The target is the bacterial crossover junction endodeoxyribonuclease RuvC.

Target sequence: MDEVPTDLRVLGIDPGSAVTGYGIVVLRGQELTALEYGAWRLDVRLPLEERLRQLYEAIVALVAGYRPQEVAIEDFYVGHARAAVTIGQVRAMALLAAAQAGLPVSLYRPLEVKQAVVGYGLGDKAQVQEMVRALLRLETAPQPPDAADALAVAICHALKRMAQQALRRASGGRP

Starting minibinder sequence: MKKLEKEVKEAFPPYGDDFIAIVLFAPNGEMGKSFLKRALEGFEKLDKKEYKKPIKVLKKVLK

This is the structural model for those sequences.
């Protein structure tokens, strides 16, 4: 049975070549709250393999500490090949950490994330940040901006789970 | 329901089907509509013309 748990903890990851955002939201019914969020800044002076190792360990520690139940990762691929490769390597660290913890992973494209949060795909960054603040009932937009982006990924996933539950209620819970 | 469903679909293009489902099938009560109340707050603060229809529909649903 794929019903939404009473308290669903979702980890959102916004992979970036220099800064990777993370955010954990809790979904209870239709209430969203932020449990933890921030960003990891990779020291670009270090070799790539050391940057990836440090990122992987940080993700593992976050998962161990906050025990998210599902992981949502932004799936970004753009025609700038070098940046896309690095972001893919960063994303692989999040995938590996989730797999190691036995957690289900969902991938979301940037347009999907934006549409879920602001209602259309052409909204600017400020619109995303304000909607993240409002939806999570925060007094101010999350800082740094990379954390807000990661929270948006988690919200996007929580909305899919919320929609699943809404449709199951309408259909009597049939798969 | 047909009239409300049409209004929701017109108010939230190009929203995915997930948001439409949440709006149409929100559980009753304060906790069950929390997401919609937060979305309305955000749309009102942004105060953009493309949110006029979403705001109107959300206010109707949240009555």
């Amino acid at each position: 049975m794929d019903e939404v748990p009473t308290d669903l903890r979702v980890l959102g990851i916004d992979p970036g070549s220099a800064v990777t955002g993370y955010g954990i939201v809790v979904l209870r019914g239709q209430e969203l709250t932020a449990l933890e969020y921030g960003a990891w800044r990779l020291d670009v002076r270090l070799p790539l393999e050391e940057r990836l190792r440090q990122l992987y360990e940080a993700i593992v520690a976050l998962v161990a500490g906050y025990r998210p139940q599902e992981v949502a990762i932004e799936d970004f691929y753009v025609g700038h090949a070098r940046a896309a490769v690095t972001i893919g390597q960063v994303r692989a660290m999040a995938l590996l950490a989730a797999a190691q913890a036995g957690l289900p992973v969902s991938l979301y494209r940037p347009l999907e994330v934006k549409q879920a949060v602001v209602g259309y795909g052409l909204g600017d960054k400020a619109q995303v940040q304000e909607m993240v603040r409002a939806l999570l009932r925060l007094e101010t937009a999350p800082q740094p901006p990379d954390a807000a982006d990661a929270l948006a990924v988690a919200i996007c996933h929580a909305l899919k789970r919320m929609a699943q539950q809404a449709l199951r209620r309408a259909s009597g819970g049939r798969p | 329901m047909k009239k409300l469903e049409k209004e929701v679909k017109e108010a939230f293009p190009p929203y995915g089907d997930d948001f439409i489902a949440i709006v149409l099938f929100a559980p009753n009560g304060e906790m069950g509509k929390s997401f919609l109340k937060r979305a309305l707050e955000g749309f009102e603060k942004l105060d953009k013309k493309e949110y006029k229809k979403p705001i109107k529909v959300l206010k109707k649903v949240l009555k």

Every structure and binding outcome described here is a computational prediction, not a measurement.

Q: Binder loop residue M31 rests against target E31, and its neighbor G32 grazes target Q30. What do M31I and G32D do?

A: They are expected to reduce affinity, so the starting design remains the parent sequence, the one on which new substitutions are made. D32 meets target Q30, but I31 finds no lasting partner and binder F35 loses its backbone hydrogen bond to Q30. A branched side chain or the loss of flexible glycine may distort the loop.

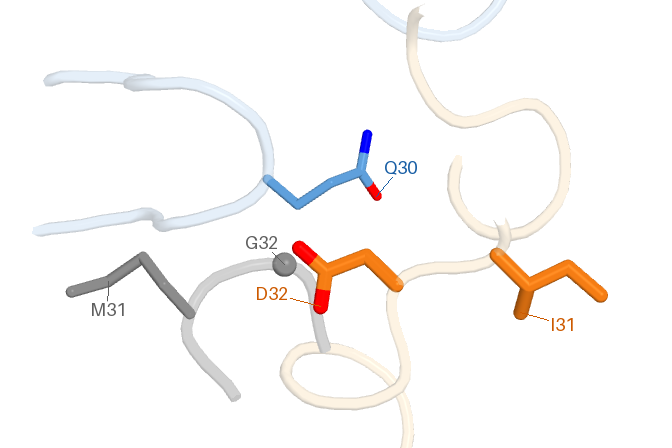
M31I and G32D near target Q30, with the old binder overlaid on the new pose, old side chains gray, new ones orange and target residues blue. Throughout, dashed lines are the polar contacts of just the one model drawn; only those that persist from model to model count as bonds in the text.

Q: In the binder's second helix, F25 lies on target A166, L167 and A170, and A26 brushes target Q30. In the third, K45 forms a salt bridge with target E130. How do F25M, A26V and K45P fare?

A: Expected affinity falls sharply, and the parent sequence stays. The variant cannot be placed reliably on the target. Proline removes a charge and tends to break helices, making it a plausible but unproven cause.

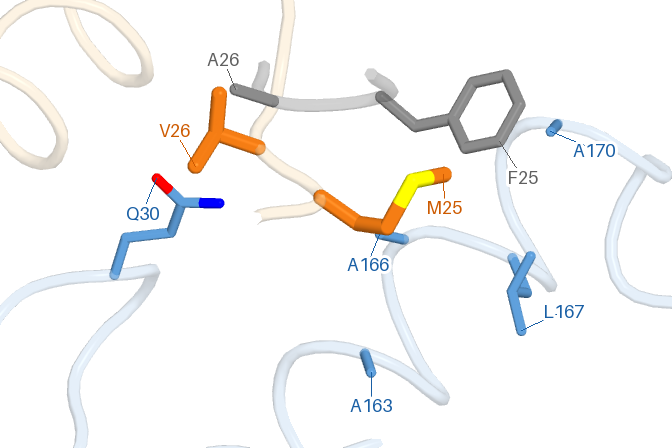
F25M and A26V, overlaid on the earlier pose, near target Q30, A166, L167 and A170.

Q: Binder D18 pairs with target K160, and P27 touches target Q30 and R169, both from the second helix. From the third, L36 skims target Q30 and R38 meets target A134, L135 and R137. What follows from D18R, P27H, L36Y and R38L?

A: The set is expected to reduce affinity greatly and is dropped. No dependable binding arrangement emerges. D18R would replace attraction to target K160 with repulsion, though the other substitutions may contribute.

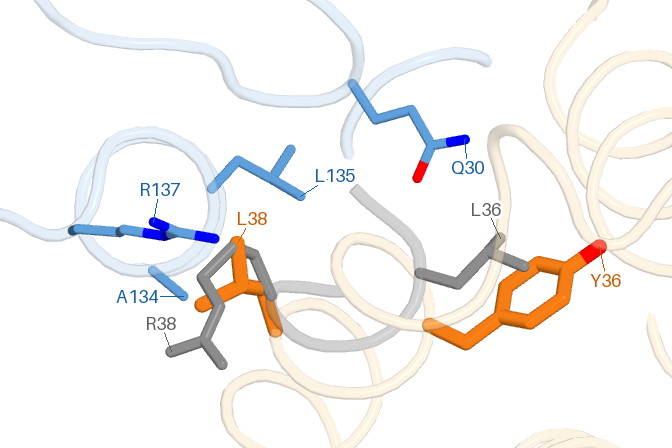
R38L and L36Y with target Q30, A134, L135 and R137.

Q: Binder R38 sits near target R137, while E41 on the same helix has no regular partner. In the fourth helix, Y51 hydrogen-bonds to target Q127 and the V118 backbone. What about R38W, E41D and Y51F?

A: A large loss of affinity is predicted, leaving the parent sequence in place. With the binder's position uncertain, the bulk of tryptophan and the missing tyrosine hydroxyl are only candidate explanations.

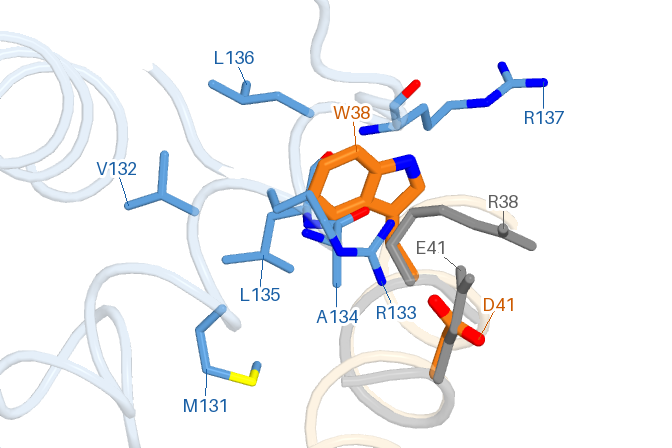
R38W and E41D, overlaid on the earlier pose, beside target M131 through R137.

Q: Binder F35, in the third helix, nestles against target Q30, L135, L159 and M162, while L36 only just reaches Q30. How does the design respond to F35L and L36M?

A: The pair is expected to reduce affinity and is not kept. L35 retains only target L159 and M162, and M36 makes no sustained contact. Leucine probably covers this hydrophobic patch less fully than the aromatic ring.

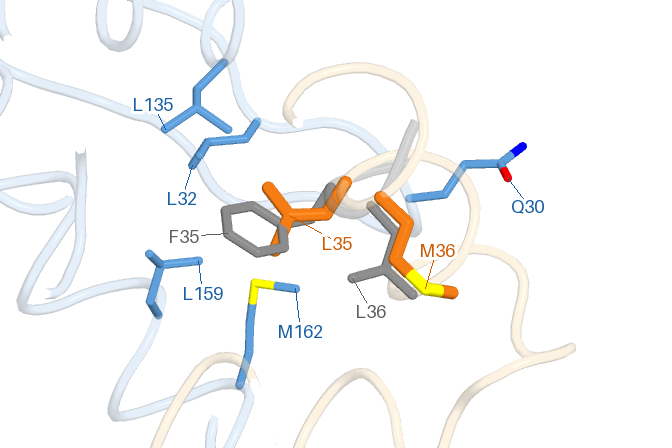
F35L and L36M with target Q30, L32, L135, L159 and M162.

Q: Binder loop residue Y15 hydrogen-bonds to the backbone of target G119, and R38 still lies against target A134, L135 and R137. What happens with Y15F and R38N?

A: Together they are expected to enhance affinity, and the variant becomes the parent sequence. F15 rests on target V118 and G119, while N38 hydrogen-bonds to the backbone of target L135. Neutral asparagine plausibly relieves repulsion from target R137, although this round cannot separate the two substitutions.

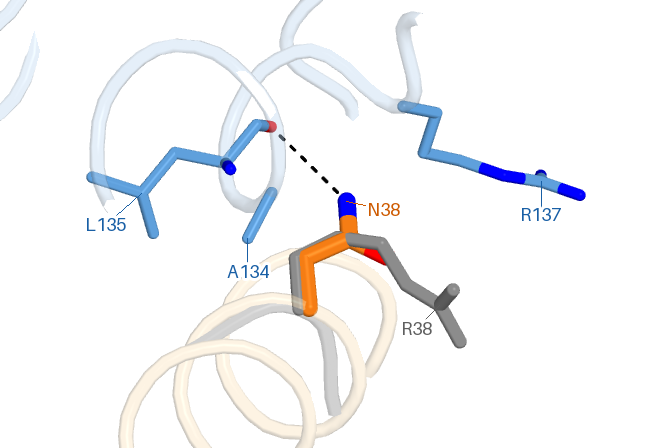
R38N beside target A134, L135 and R137.

Q: Binder I22, in the second helix, fits against target L159, M162 and A163. N38 bonds to target L135, and E50 in the fourth helix holds no firm contact. What do I22Y, N38E and E50M bring?

A: They are expected to reduce affinity steeply and are discarded. No trustworthy complex is obtained. Tyrosine may be too large for the space around I22, and glutamate cannot donate a hydrogen bond as asparagine does.

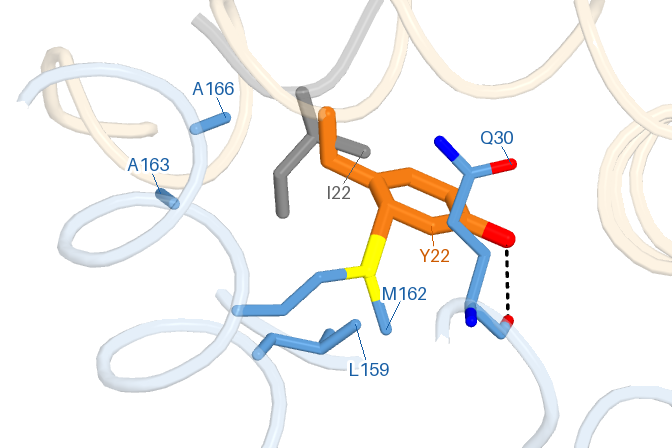
I22Y among target Q30, L159, M162, A163 and A166.

Q: Binder D18 pairs with target K160, F25 covers target A166, L167 and A170, loop residue K33 grazes target Q30, and third-helix F43 touches target M131. What is the effect of D18K, F25W, K33M and F43Q?

A: Predicted affinity drops heavily, so the parent sequence holds. The binder again has no reliable placement. As with D18R, a positive charge would face target K160, and glutamine may also give up hydrophobic contact with target M131.

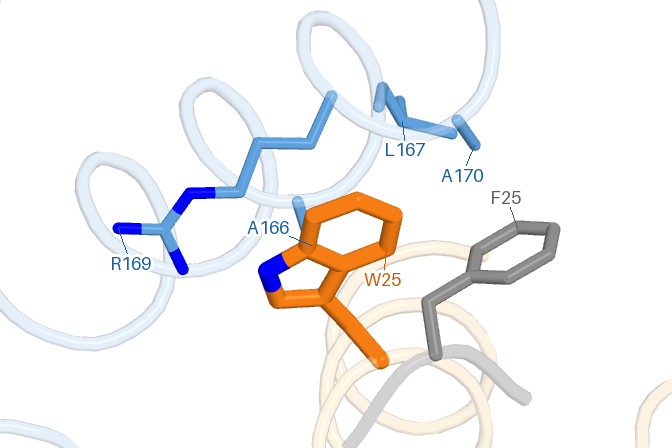
F25W with target A166, L167, R169 and A170.

Q: In the binder's loops, P14 contacts target Q115 and Y120, and M31 now touches target R28. Neither loop residue G16 nor third-helix K37 has a consistent partner. Where do P14A, G16S, M31L and K37R lead?

A: This round is expected to enhance affinity, and all four enter the parent sequence. A14 and S16 make backbone-to-backbone hydrogen bonds with target Y120 and Q115, respectively. L31 settles against target M162, Q165 and A166, while R37 stays free. Replacing proline supplies a backbone NH, which may help the loop pair with the target, but the leucine could matter too.

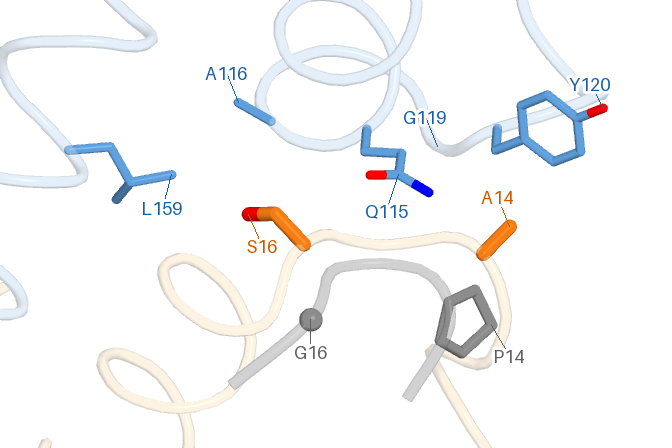
P14A and G16S alongside target Q115, G119 and Y120.

Q: Binder I22 still sits on target L159, M162 and A163, and N38 now hydrogen-bonds to both target L135 and R137. How do I22L and N38R turn out?

A: A large reduction in affinity is expected, and neither is retained. The binder shifts, L22 touches only target A166, and A14 loses target G119 and Y120. R38 gains a salt bridge to target E31 but sits near the positive R137. Either that repulsion or leucine's different shape could be responsible.

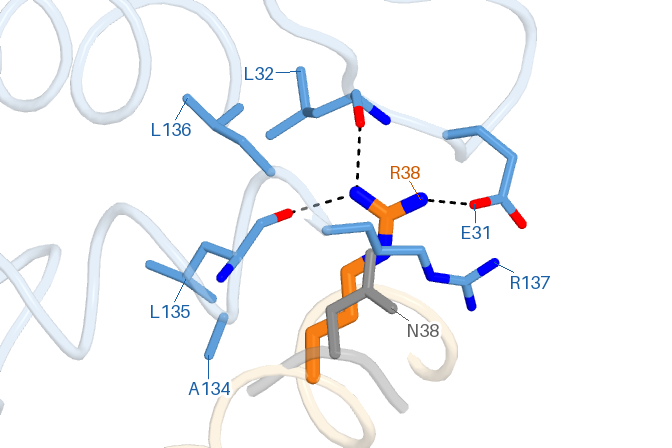
N38R near target E31, L32, L135 and R137.

Q: Binder E5, in the first helix, has no stable target contact, while the backbone of loop residue E30 bonds to target Q30. What comes of E5K and E30Y?

A: They are expected to reduce affinity, so the parent sequence is unchanged. Y30 reaches target R169 and A170, but binder A14 loses its backbone bond to target Y120. That loss may outweigh the gain, though the contacts do not show why it occurs.

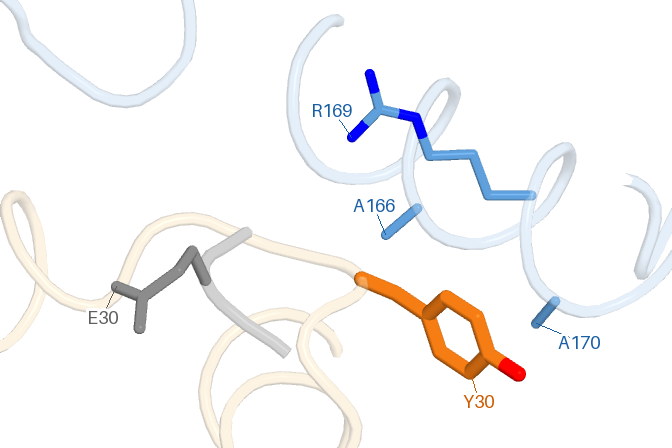
E30Y near target A166, R169 and A170, with the old binder overlaid on the new pose.

Q: Binder F25 leans on target A166, L167 and A170, and L31 on target M162, Q165 and A166. What if the substitutions are F25S and L31Q?

A: Predicted affinity is about the same, and the parent sequence is kept. S25 scarcely reaches target A166, but Q31 hydrogen-bonds to target R169 and the G32 backbone to target Q30. These polar contacts may offset the lost packing.

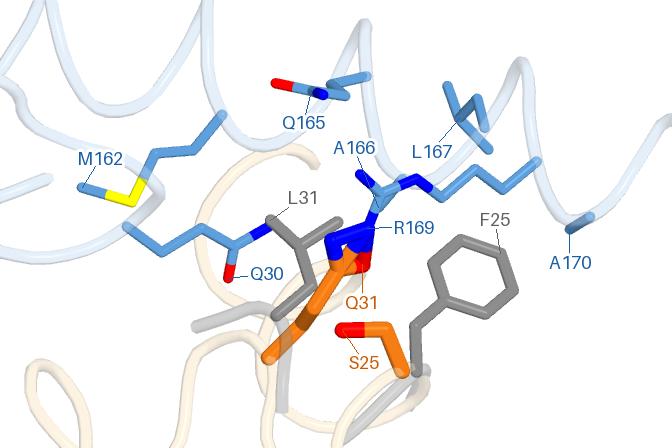
L31Q and F25S with target Q30, M162, A166, L167 and R169.

Q: Binder F15 touches target V118 and G119, and D18 pairs with target K160. E30 bonds to target Q30, and N38 to target L135 and R137. What do F15Y, D18I, E30S and N38R do?

A: The combination is expected to reduce affinity strongly and is set aside. Y15 adds a bond to target V118 and S30 preserves the one to Q30. However, I18 cannot form the salt bridge, R38 again faces target R137, and binder A14 and S16 lose their backbone pairing. Poorer charge matching and a loosened loop are likely contributors.

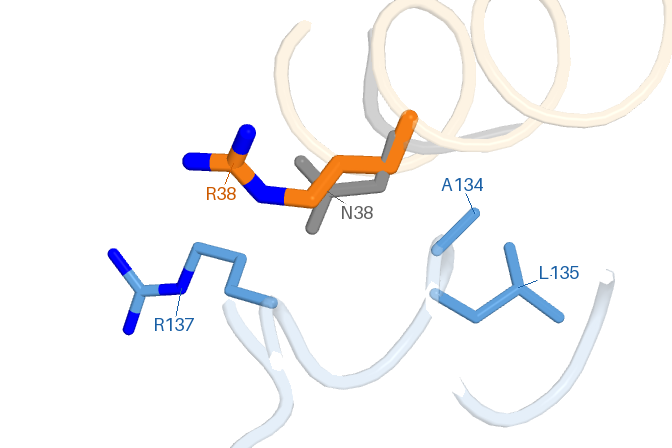
N38R beside target A134, L135 and R137.

Q: Binder P27 no longer holds a target contact. In the following loop, E30 bonds to target Q30, and G32 brushes target Q30 and M162. How do P27A, E30Y and G32S fare?

A: Enhanced affinity is expected, making this the new parent sequence. Y30 lies on target R169 and A170, with a backbone hydrogen bond to R169. S32 makes a backbone bond to target Q30, and A27 remains unengaged. Since E30Y accompanies a predicted loss when paired with E5K, either its new neighbors help it or E5K is the liability in that pair.

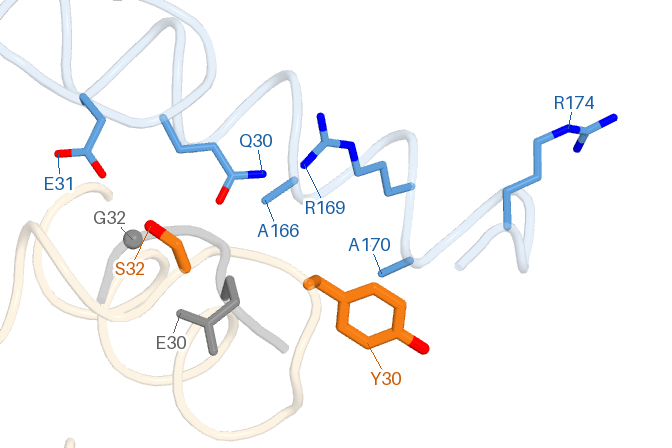
E30Y and G32S near target Q30, E31, R169 and A170, with the old binder overlaid on the new pose.

Q: Binder loop residue D47 lacks a regular partner, and E50 lightly touches target L122 and Q127. What changes with D47G and E50Q?

A: Expected affinity hardly moves, and neither is adopted. G47 stays free, while Q50 rests on target L122 and bonds to its backbone. The new hydrogen bond may do little more than replace one to water.

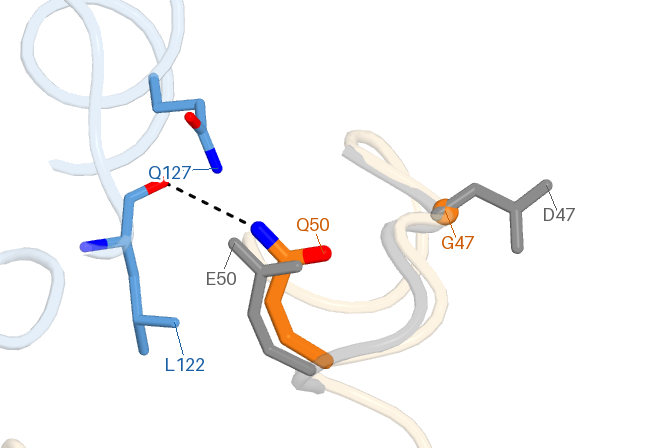
E50Q and D47G with target L122 and Q127.

Q: Binder K3 and N28, in the first and second helices, make no persistent target contacts. What results from K3E and N28Q?

A: No appreciable change in affinity is predicted, and the parent sequence stands. Neither new residue engages the target, which probably explains why even a charge reversal is tolerated.

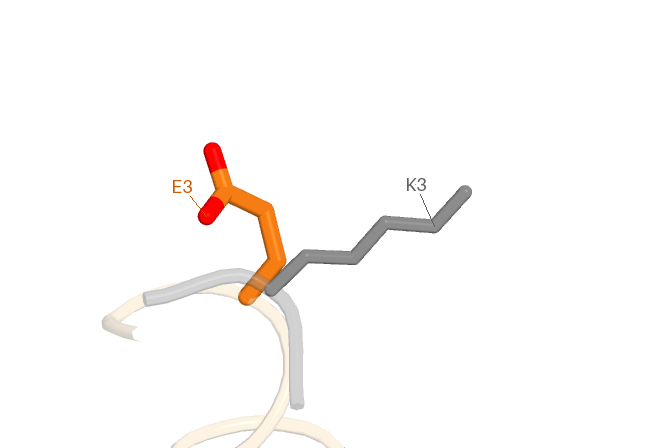
K3E, with no target residue near enough to draw.

Q: In the binder's second helix, F19 grazes target A116 and L159, and A21 skims target A163. L31 contacts target Q30, M162 and A166, and K45 pairs with target E130. What about F19L, A21R, L31I and K45R?

A: These are expected to reduce affinity and are left out. R45 keeps the salt bridge, L19 only brushes target A116, R21 finds no partner, and I31 loses target M162. Together with the M31I round, this suggests that isoleucine fits the loop poorly, though neither round isolates it.

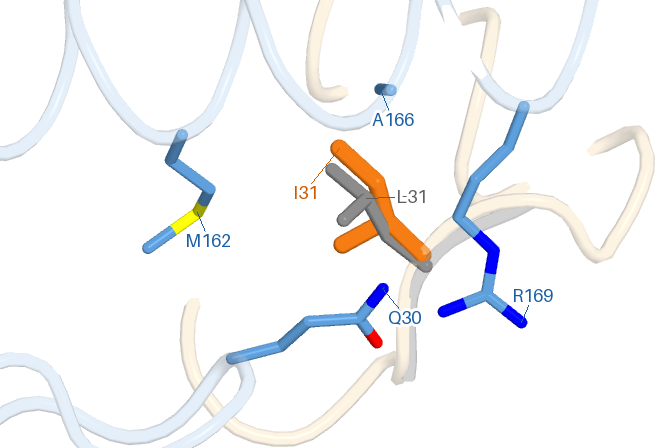
L31I with target Q30, M162, A166 and R169.

The best design overall carries P14A, Y15F, G16S, P27A, E30Y, M31L, G32S, K37R and R38N, which together are expected to enhance affinity greatly over the start.

Final sequence: MKKLEKEVKEAFPAFSDDFIAIVLFAANGYLSKSFLRNALEGFEKLDKKEYKKPIKVLKKVLK

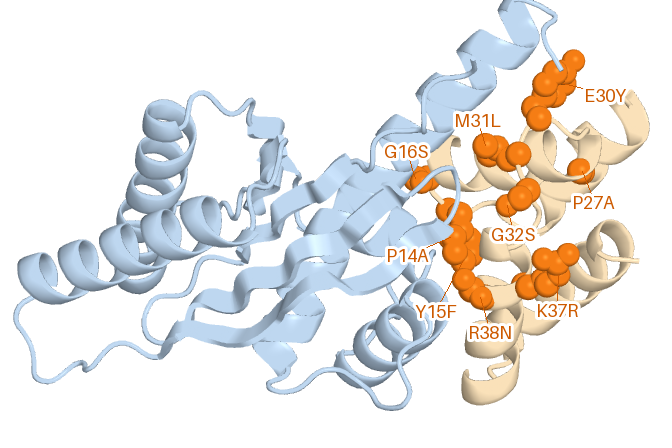
The final complex, with the target pale blue, the binder pale orange and side chains that differ from the start as orange spheres.

For this target, the predictions favor a hydrophobic center: binder I22 and F35 around target L159, flanked by L31 on target M162 and by F43 and L46 on target M131. They favor a binder loop of A14, F15 and S16 that pairs its backbone with target Y120 and Q115, and another that sets Y30 against target R169 and S32 beside target Q30. The preferred polar pattern is an acid at binder position 18 for target K160, a base at 45 for target E130, and a neutral hydrogen-bond donor at 38 for the target L135 backbone, with Y51 bonding to target V118 and Q127. Binder positions 25 and 31 can tolerate a polar pair.

Because every round combines substitutions, the cautions are inferences. The predictions lean against losing the acid at binder position 18, reshaping I22, shrinking F35, or placing isoleucine at 31, arginine at 38 or proline at 45.